Shaping a minibinder against a thioredoxin-like fold protein

The binder covers a mixed surface on its target, a thioredoxin-like fold domain-containing protein from Gammaproteobacteria. A helix and neighbouring strands present hydrophobic side chains among charged and polar ones, and loops complete the site. The binder is a helical minibinder of 87 residues. All structures and binding effects described here are computed, not measured.

Target sequence: MKITLVKKIKLDGSHCKKCEEVQQKLEATGQIDLIDEVLIADERDPSSQGMEIASLFNVDRAPFFLVERDGEAPEIHTVYFKFVKEVLNQKTREEDESKEILNDNPDLDFL

Starting binder sequence: NIEEAIEKLKKIAKGEYSAKESEAIFEEILESINLDDEDQLRKILAAVSVLPEKLKKTFAPLLWRAARKRSKEERAIINSEAKKLLN

This is the structural model for those sequences.
Amino acid sequence: MKITLVKKIKLDGSHCKKCEEVQQKLEATGQIDLIDEVLIADERDPSSQGMEIASLFNVDRAPFFLVERDGEAPEIHTVYFKFVKEVLNQKTREEDESKEILNDNPDLDFL
Amino acid sequence: NIEEAIEKLKKIAKGEYSAKESEAIFEEILESINLDDEDQLRKILAAVSVLPEKLKKTFAPLLWRAARKRSKEERAIINSEAKKLLN
């Protein structure tokens, strides 16, 4: 199983806030060690690898996880806590899940 | 060589390989052909186009990875073809 995290840099060169929040959660939990590759979707450079992979899979938000399993179609996960529960098989706190659901309208992280 | 690659893809289409084996075969094909040769690339993609949708979806990221070290212009062409495999 290969897990790729795609993070965004916005047109103004600033870091995507949601991407940094997810990065911090991955680091705090040790889940960052389960991420095989981090790609950057730089909106200033449509040829950046993260922009290419987002275009390939028609993903309209960041951050996202690309999950590849041998002989299976690749999966896209745009919701951190669902990714943790469904791919990593780890527990999440209900309060944190509710916050992500309520704030998971992706208007801040659109690609 | 291109003829051997096409024959392997035909065997994949007939179901002679598992999905995992088919991925490994496709990776080998991508390593053995010249991706800059438009005629070879076209022949490979035509043979892939008739495969089951699930298998084509597993091939799309393999094609994208094969293009990663190429120029921006070459990647755009190859990635456009990879996107067709997902649709």

Each variant is made from the working design, meaning the best so far, and compared with it. The starting binder fills that role first. Mutations always refer to the binder.

1. In the P61→A variant, the binder's predicted hold on the target is far stronger. The proline, in helix 4, rests against target P74, whereas alanine only grazes target F57, E68 and P74. Nearby, binder K54 comes to lie on target A73, and binder K57 on target F57 and P74, while binder K20 and T58 ease away from target D70 and E72, respectively. Proline lacks the backbone NH that a helix uses for hydrogen bonding, so alanine plausibly lets this helix seat better. The mutation is carried forward.

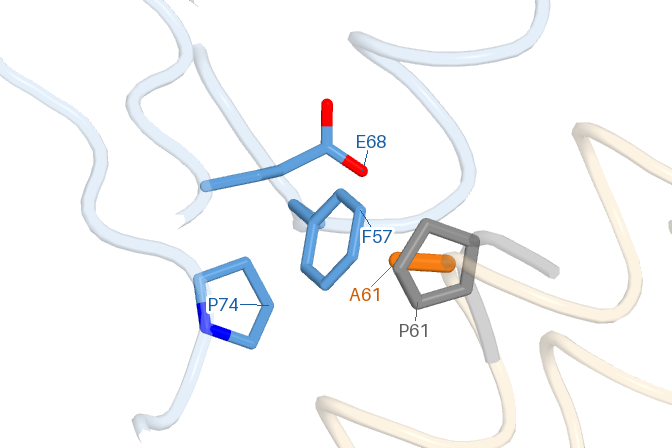
P61→A near target F57, E68 and P74, with the old side chain gray, the new one orange and target residues blue. Each close-up shows one of several predicted models, with close polar atoms joined by dashes; a bond that most other predictions lack is treated as absent in the text.

2. With E23→K/T58→V/K72→Q, predicted binding goes down. In helix 2, K23 replaces a like-charge approach to target D70 with a salt bridge, but gives up a hydrogen bond to the backbone of target G71. V58 stays as loosely engaged as threonine, and Q72, in helix 5, adds a hydrogen bond to target S47. Elsewhere, binder K57 loses its packing against target F57 and P74, and binder W64 its hydrogen bond to target E52. These losses may outweigh the gains, though no single mutation can be blamed.

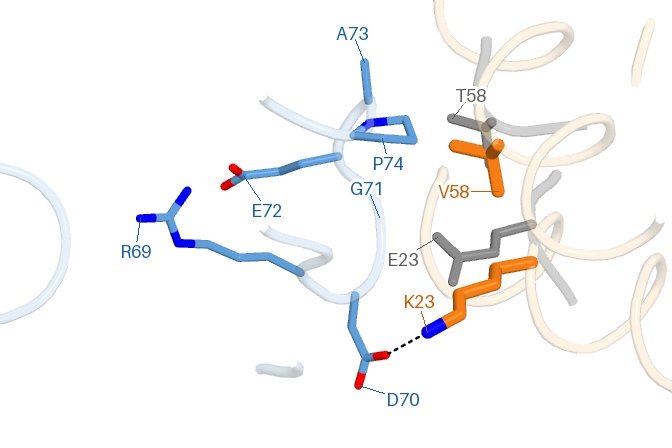
E23→K and T58→V beside the target stretch from R69 to P74.

3. The computed binding outcome for A19→G, set against the working design, is a wash. Alanine in helix 2 lies against target G71, and glycine only brushes it. That methyl contact seems to matter little, and the working design keeps A19.

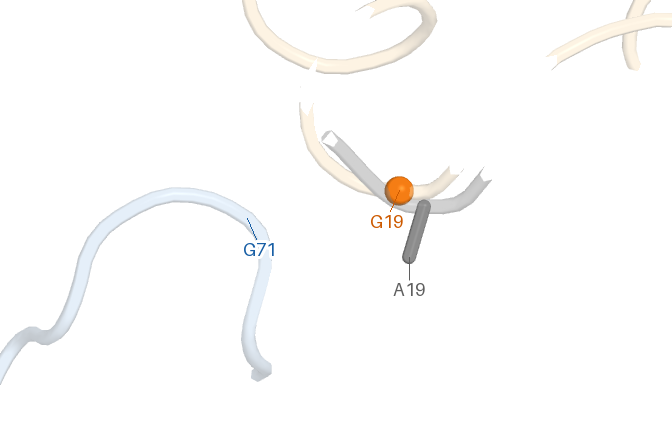
A19→G next to target G71.

4. Carrying K57→E, the binder is predicted to bind less well than the working design. Lysine in helix 4 lies against target F57 and P74, while the shorter glutamate only skims these residues and A73. Lost packing is a reasonable explanation in this background, although the charge reverses too. The variant is set aside.

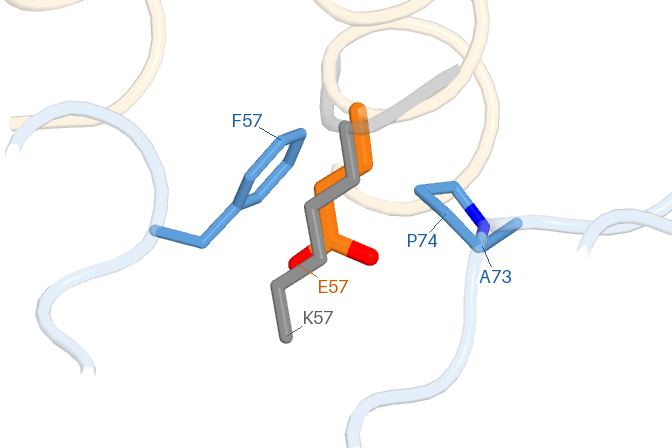
K57→E with target F57, A73 and P74.

5. When E23→A/T58→M/W64→F is evaluated for binding, the predicted effect is neutral. A23 removes both the like-charge approach to target D70 and the hydrogen bond to target G71. M58 reaches further than threonine and settles on target G71 and E72. In helix 4, F64 retains tryptophan's contacts with target L39 and I53, but loses L56 and the hydrogen bond to E52. Binder K57 also slips off target F57. Gains and losses may cancel, and the working design stays as it is.

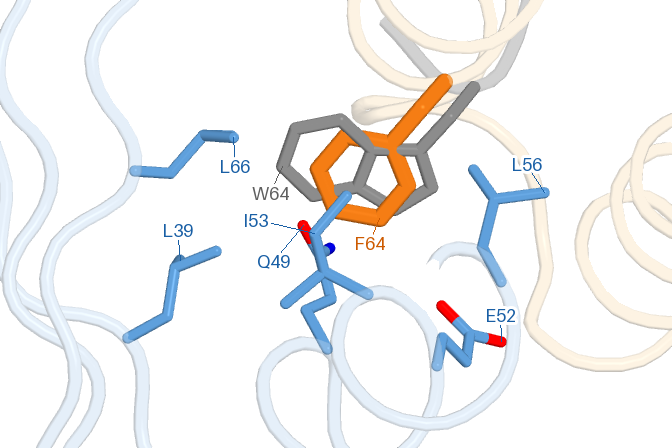
W64→F among target L39, Q49, E52, I53, L56 and L66.

6. In the K57→E/T58→M/N79→L variant, the modelled hold on the target is stronger. E57 keeps contact with target P74 but not F57, and M58 again lies along target G71 and E72. In helix 5, asparagine hardly reaches target E52 and L56, whereas L79 rests against E52. Binder W64 gains contact with target L66 and loses its hydrogen bond to E52. Added nonpolar packing probably helps, but the credit belongs to the combination. All three mutations join P61→A in the working design.

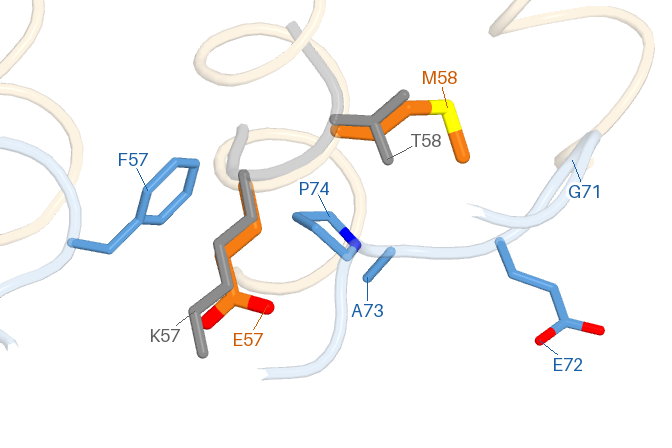
T58→M and K57→E near target F57 and the loop from G71 to P74.

7. With L79→D, computed binding goes down sharply. Aspartate still touches target E52, but now sets one negative charge beside another, and binder W64 loses contact with target L66. Repulsion is the likely cause, since leucine can lie against a glutamate without that penalty. L79 stays.

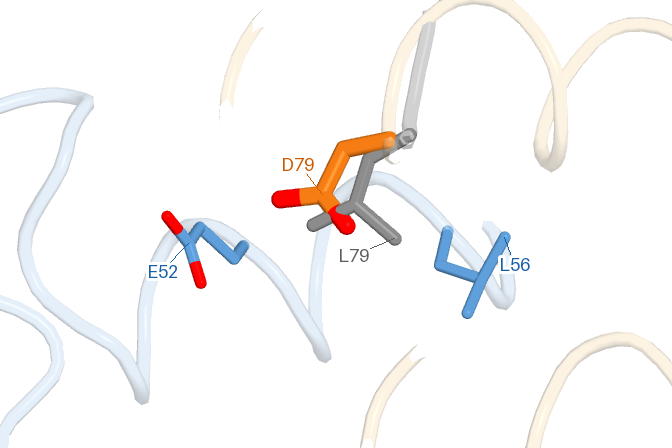
L79→D beside target E52 and L56.

8. The predicted outcome for A19→G, now compared with the updated working design, is again a wash. Alanine and glycine both merely graze target G71, and binder K20 picks up contact with target D70 to no evident benefit. The mutation is not adopted here.

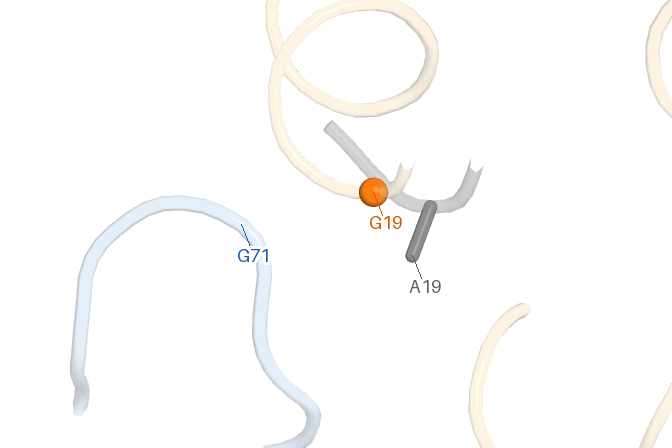
A19→G and the nearby target residue G71.

9. Carrying A19→G/E23→A/W64→F, the binder improves on the working design in predicted binding. G19 remains at the fringe of target G71. A23 gives up packing with target D70 and the hydrogen bond to G71, but removes a negative charge next to D70. F64 holds target L39 and I53 while releasing L56 and L66. Binder K20 now meets target D70, and binder A61 meets target F57. Relief of repulsion and a closer fit of helix 4 are plausible reasons, though neither is isolated. E23→A and W64→F also appear in neutral variant 5, so their company seems to matter. All three mutations are carried forward.

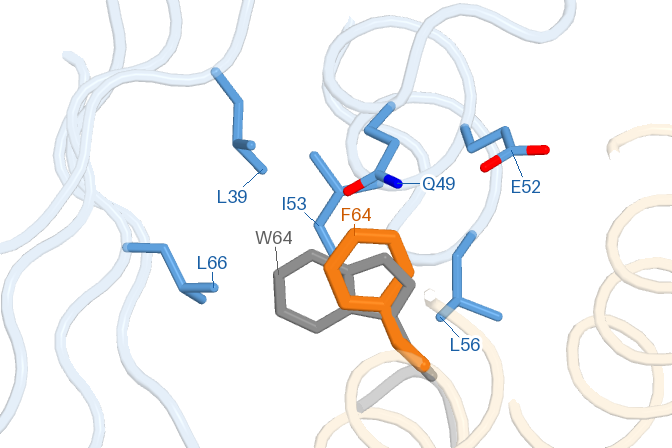
W64→F facing target L39, I53, L56 and L66.

10. When A60→I is evaluated for binding, the prediction is unfavorable. Alanine in helix 4 already touches target F57, and isoleucine reaches L56 as well. Binder F64 gains target Q49 and L56, but binder A61 loses target F57 and binder L86 loses target L56. The bulky, branched side chain may disturb an existing fit even as it makes new contacts. A60 is retained.

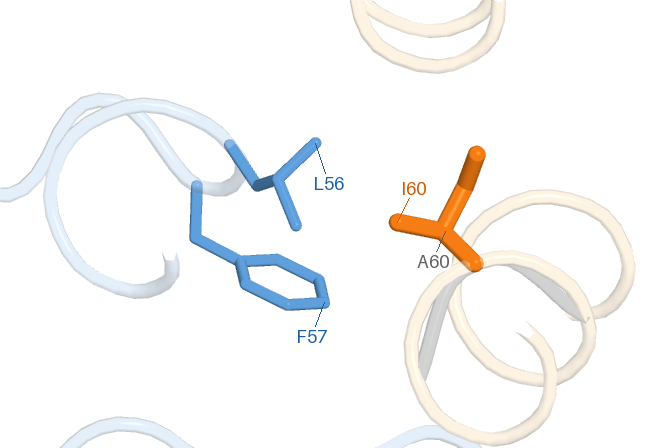
A60→I next to target L56 and F57.

11. In the K72→T variant, the binder's hold is expected to be weaker. Both side chains lie against target S47, so the contacts do not explain the loss. Threonine's lower helix propensity, or the removal of a positive charge, could contribute. The working design keeps K72.

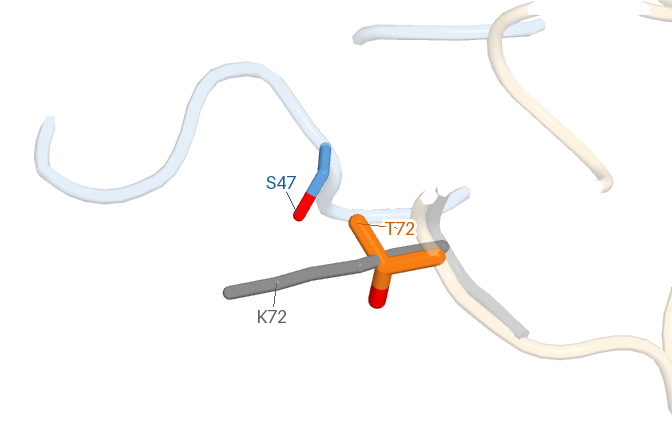
K72→T beside target S47.

12. With L86→M, predicted binding stays about level. At the end of helix 5, leucine and methionine both cover target L56 and F57. A flexible hydrophobic side chain of similar size apparently does the same job, and L86 remains.

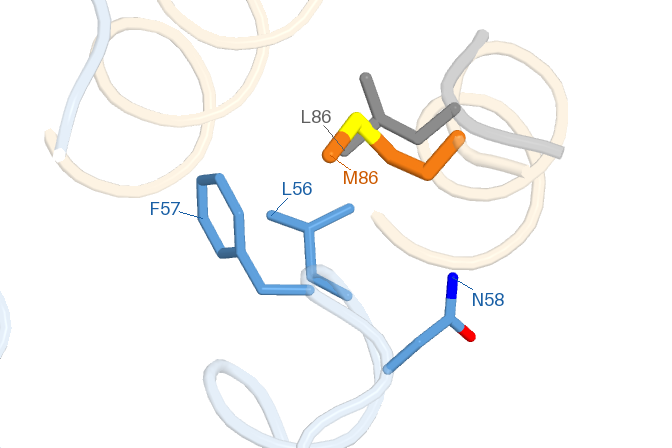
L86→M near target L56, F57 and N58.

13. The computed binding outcome for E57→L/R65→D/L86→Y, relative to the working design, is a large loss. In helix 4, R65 forms salt bridges with target E37 and E68 and a hydrogen bond with T4, despite lying near the positive K2. D65 pairs with target K2 instead, forfeits those bonds and puts a negative charge near E68. Y86 has no stable contact in place of leucine's with target L56 and F57, while L57 keeps target P74 and adds F57. The charge reversal is a strong suspect, but its share cannot be separated here. None of these mutations is kept.

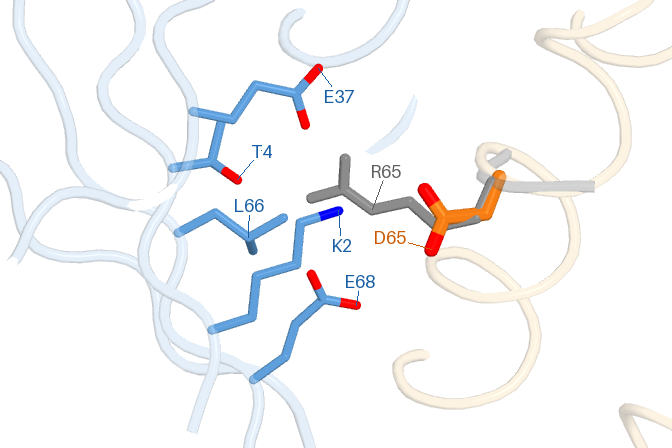
R65→D among target K2, T4, E37, L66 and E68.

14. Carrying M58→R/L86→W/N87→T, the binder is impaired in modelled binding. R58 preserves the packing against target G71 and E72 and adds hydrogen bonds to their backbone. W86 keeps target F57 but trades packing against L56 for a backbone hydrogen bond. At the binder's terminus, T87 loses asparagine's hydrogen bond to target N58. The new polar bonds seem not to repay what is given up, and the working design is unchanged.

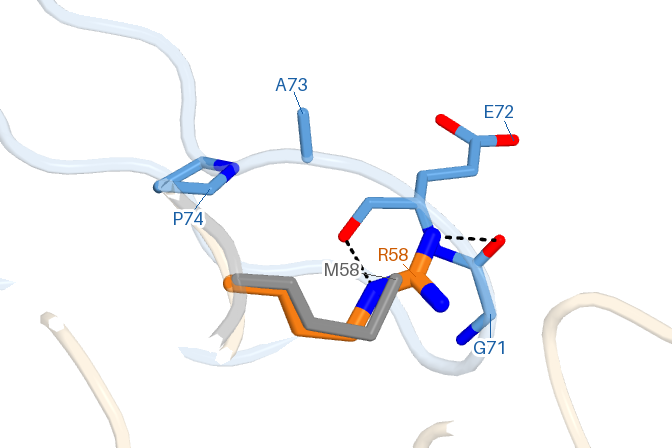
M58→R along target G71, E72, A73 and P74.

15. For R65→M, the predicted effect on binding is strongly unfavorable. Methionine touches target L66 and avoids the like charge of target K2, but cannot replace the salt bridges to E37 and E68 or the hydrogen bond to T4. This lone mutation points to the arginine's polar network as a major support of the interface. R65 stays.

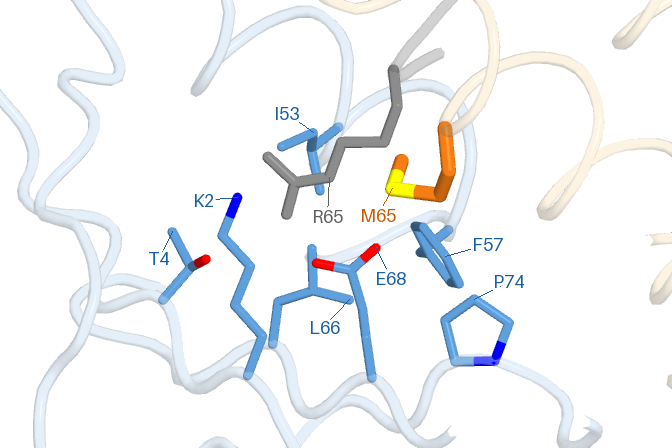
R65→M with surrounding target residues, including K2, T4, L66 and E68.

16. In the E57→K variant, the predicted hold on the target is weaker. Either side chain rests on target P74, but lysine does not recover its earlier contact with target F57, and binder A61 loses its own contact with that residue. The preference is thus the opposite of that in variant 4. In both comparisons the favored design packs more fully against target F57, which may matter more than the charge at binder position 57. E57 is retained.

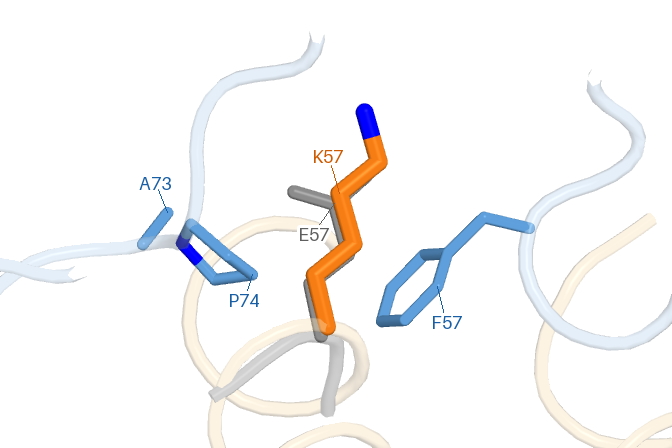
E57→K near target F57, A73 and P74.

The best design overall is variant 9, which carries A19→G/E23→A/K57→E/T58→M/P61→A/W64→F/N79→L. It is predicted to bind far better than the starting binder, and its interface is modelled with confidence.

Final binder sequence: NIEEAIEKLKKIAKGEYSGKESAAIFEEILESINLDDEDQLRKILAAVSVLPEKLKEMFAALLFRAARKRSKEERAIILSEAKKLLN

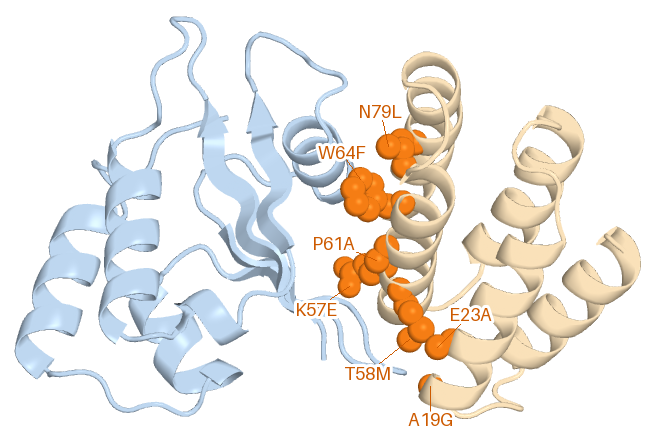
The whole final complex, with the target pale blue, the binder pale orange and side chains that differ from the start as orange spheres.

The predictions favor an interface carried mainly by binder helices 4 and 5. On helix 4, they favor small residues at 60 and 61, where alanines fit against target F57, and an aromatic side chain at 64 over target L39 and I53. Arginine at 65, bridging target E37 and E68, is strongly preferred to the replacements tried. Methionine at 58, lying along target G71 and E72, and alanine at 23, near target D70, belong to favored combinations but are untested alone. The better residue at 57 depends on the rest of the design.

On helix 5, the predictions favor lysine over threonine at 72, an uncharged side chain such as leucine at 79 against target E52, and leucine or methionine at 86 over target L56 and F57. Binder R68, R75 and K83 add polar contacts, though no variant tests them. The changes to avoid, by these predictions, are proline at 61, branched bulk at 60, a negative charge at 79 and loss of arginine at 65. Large aromatics at 86 are also suspect, although they appear only alongside other mutations.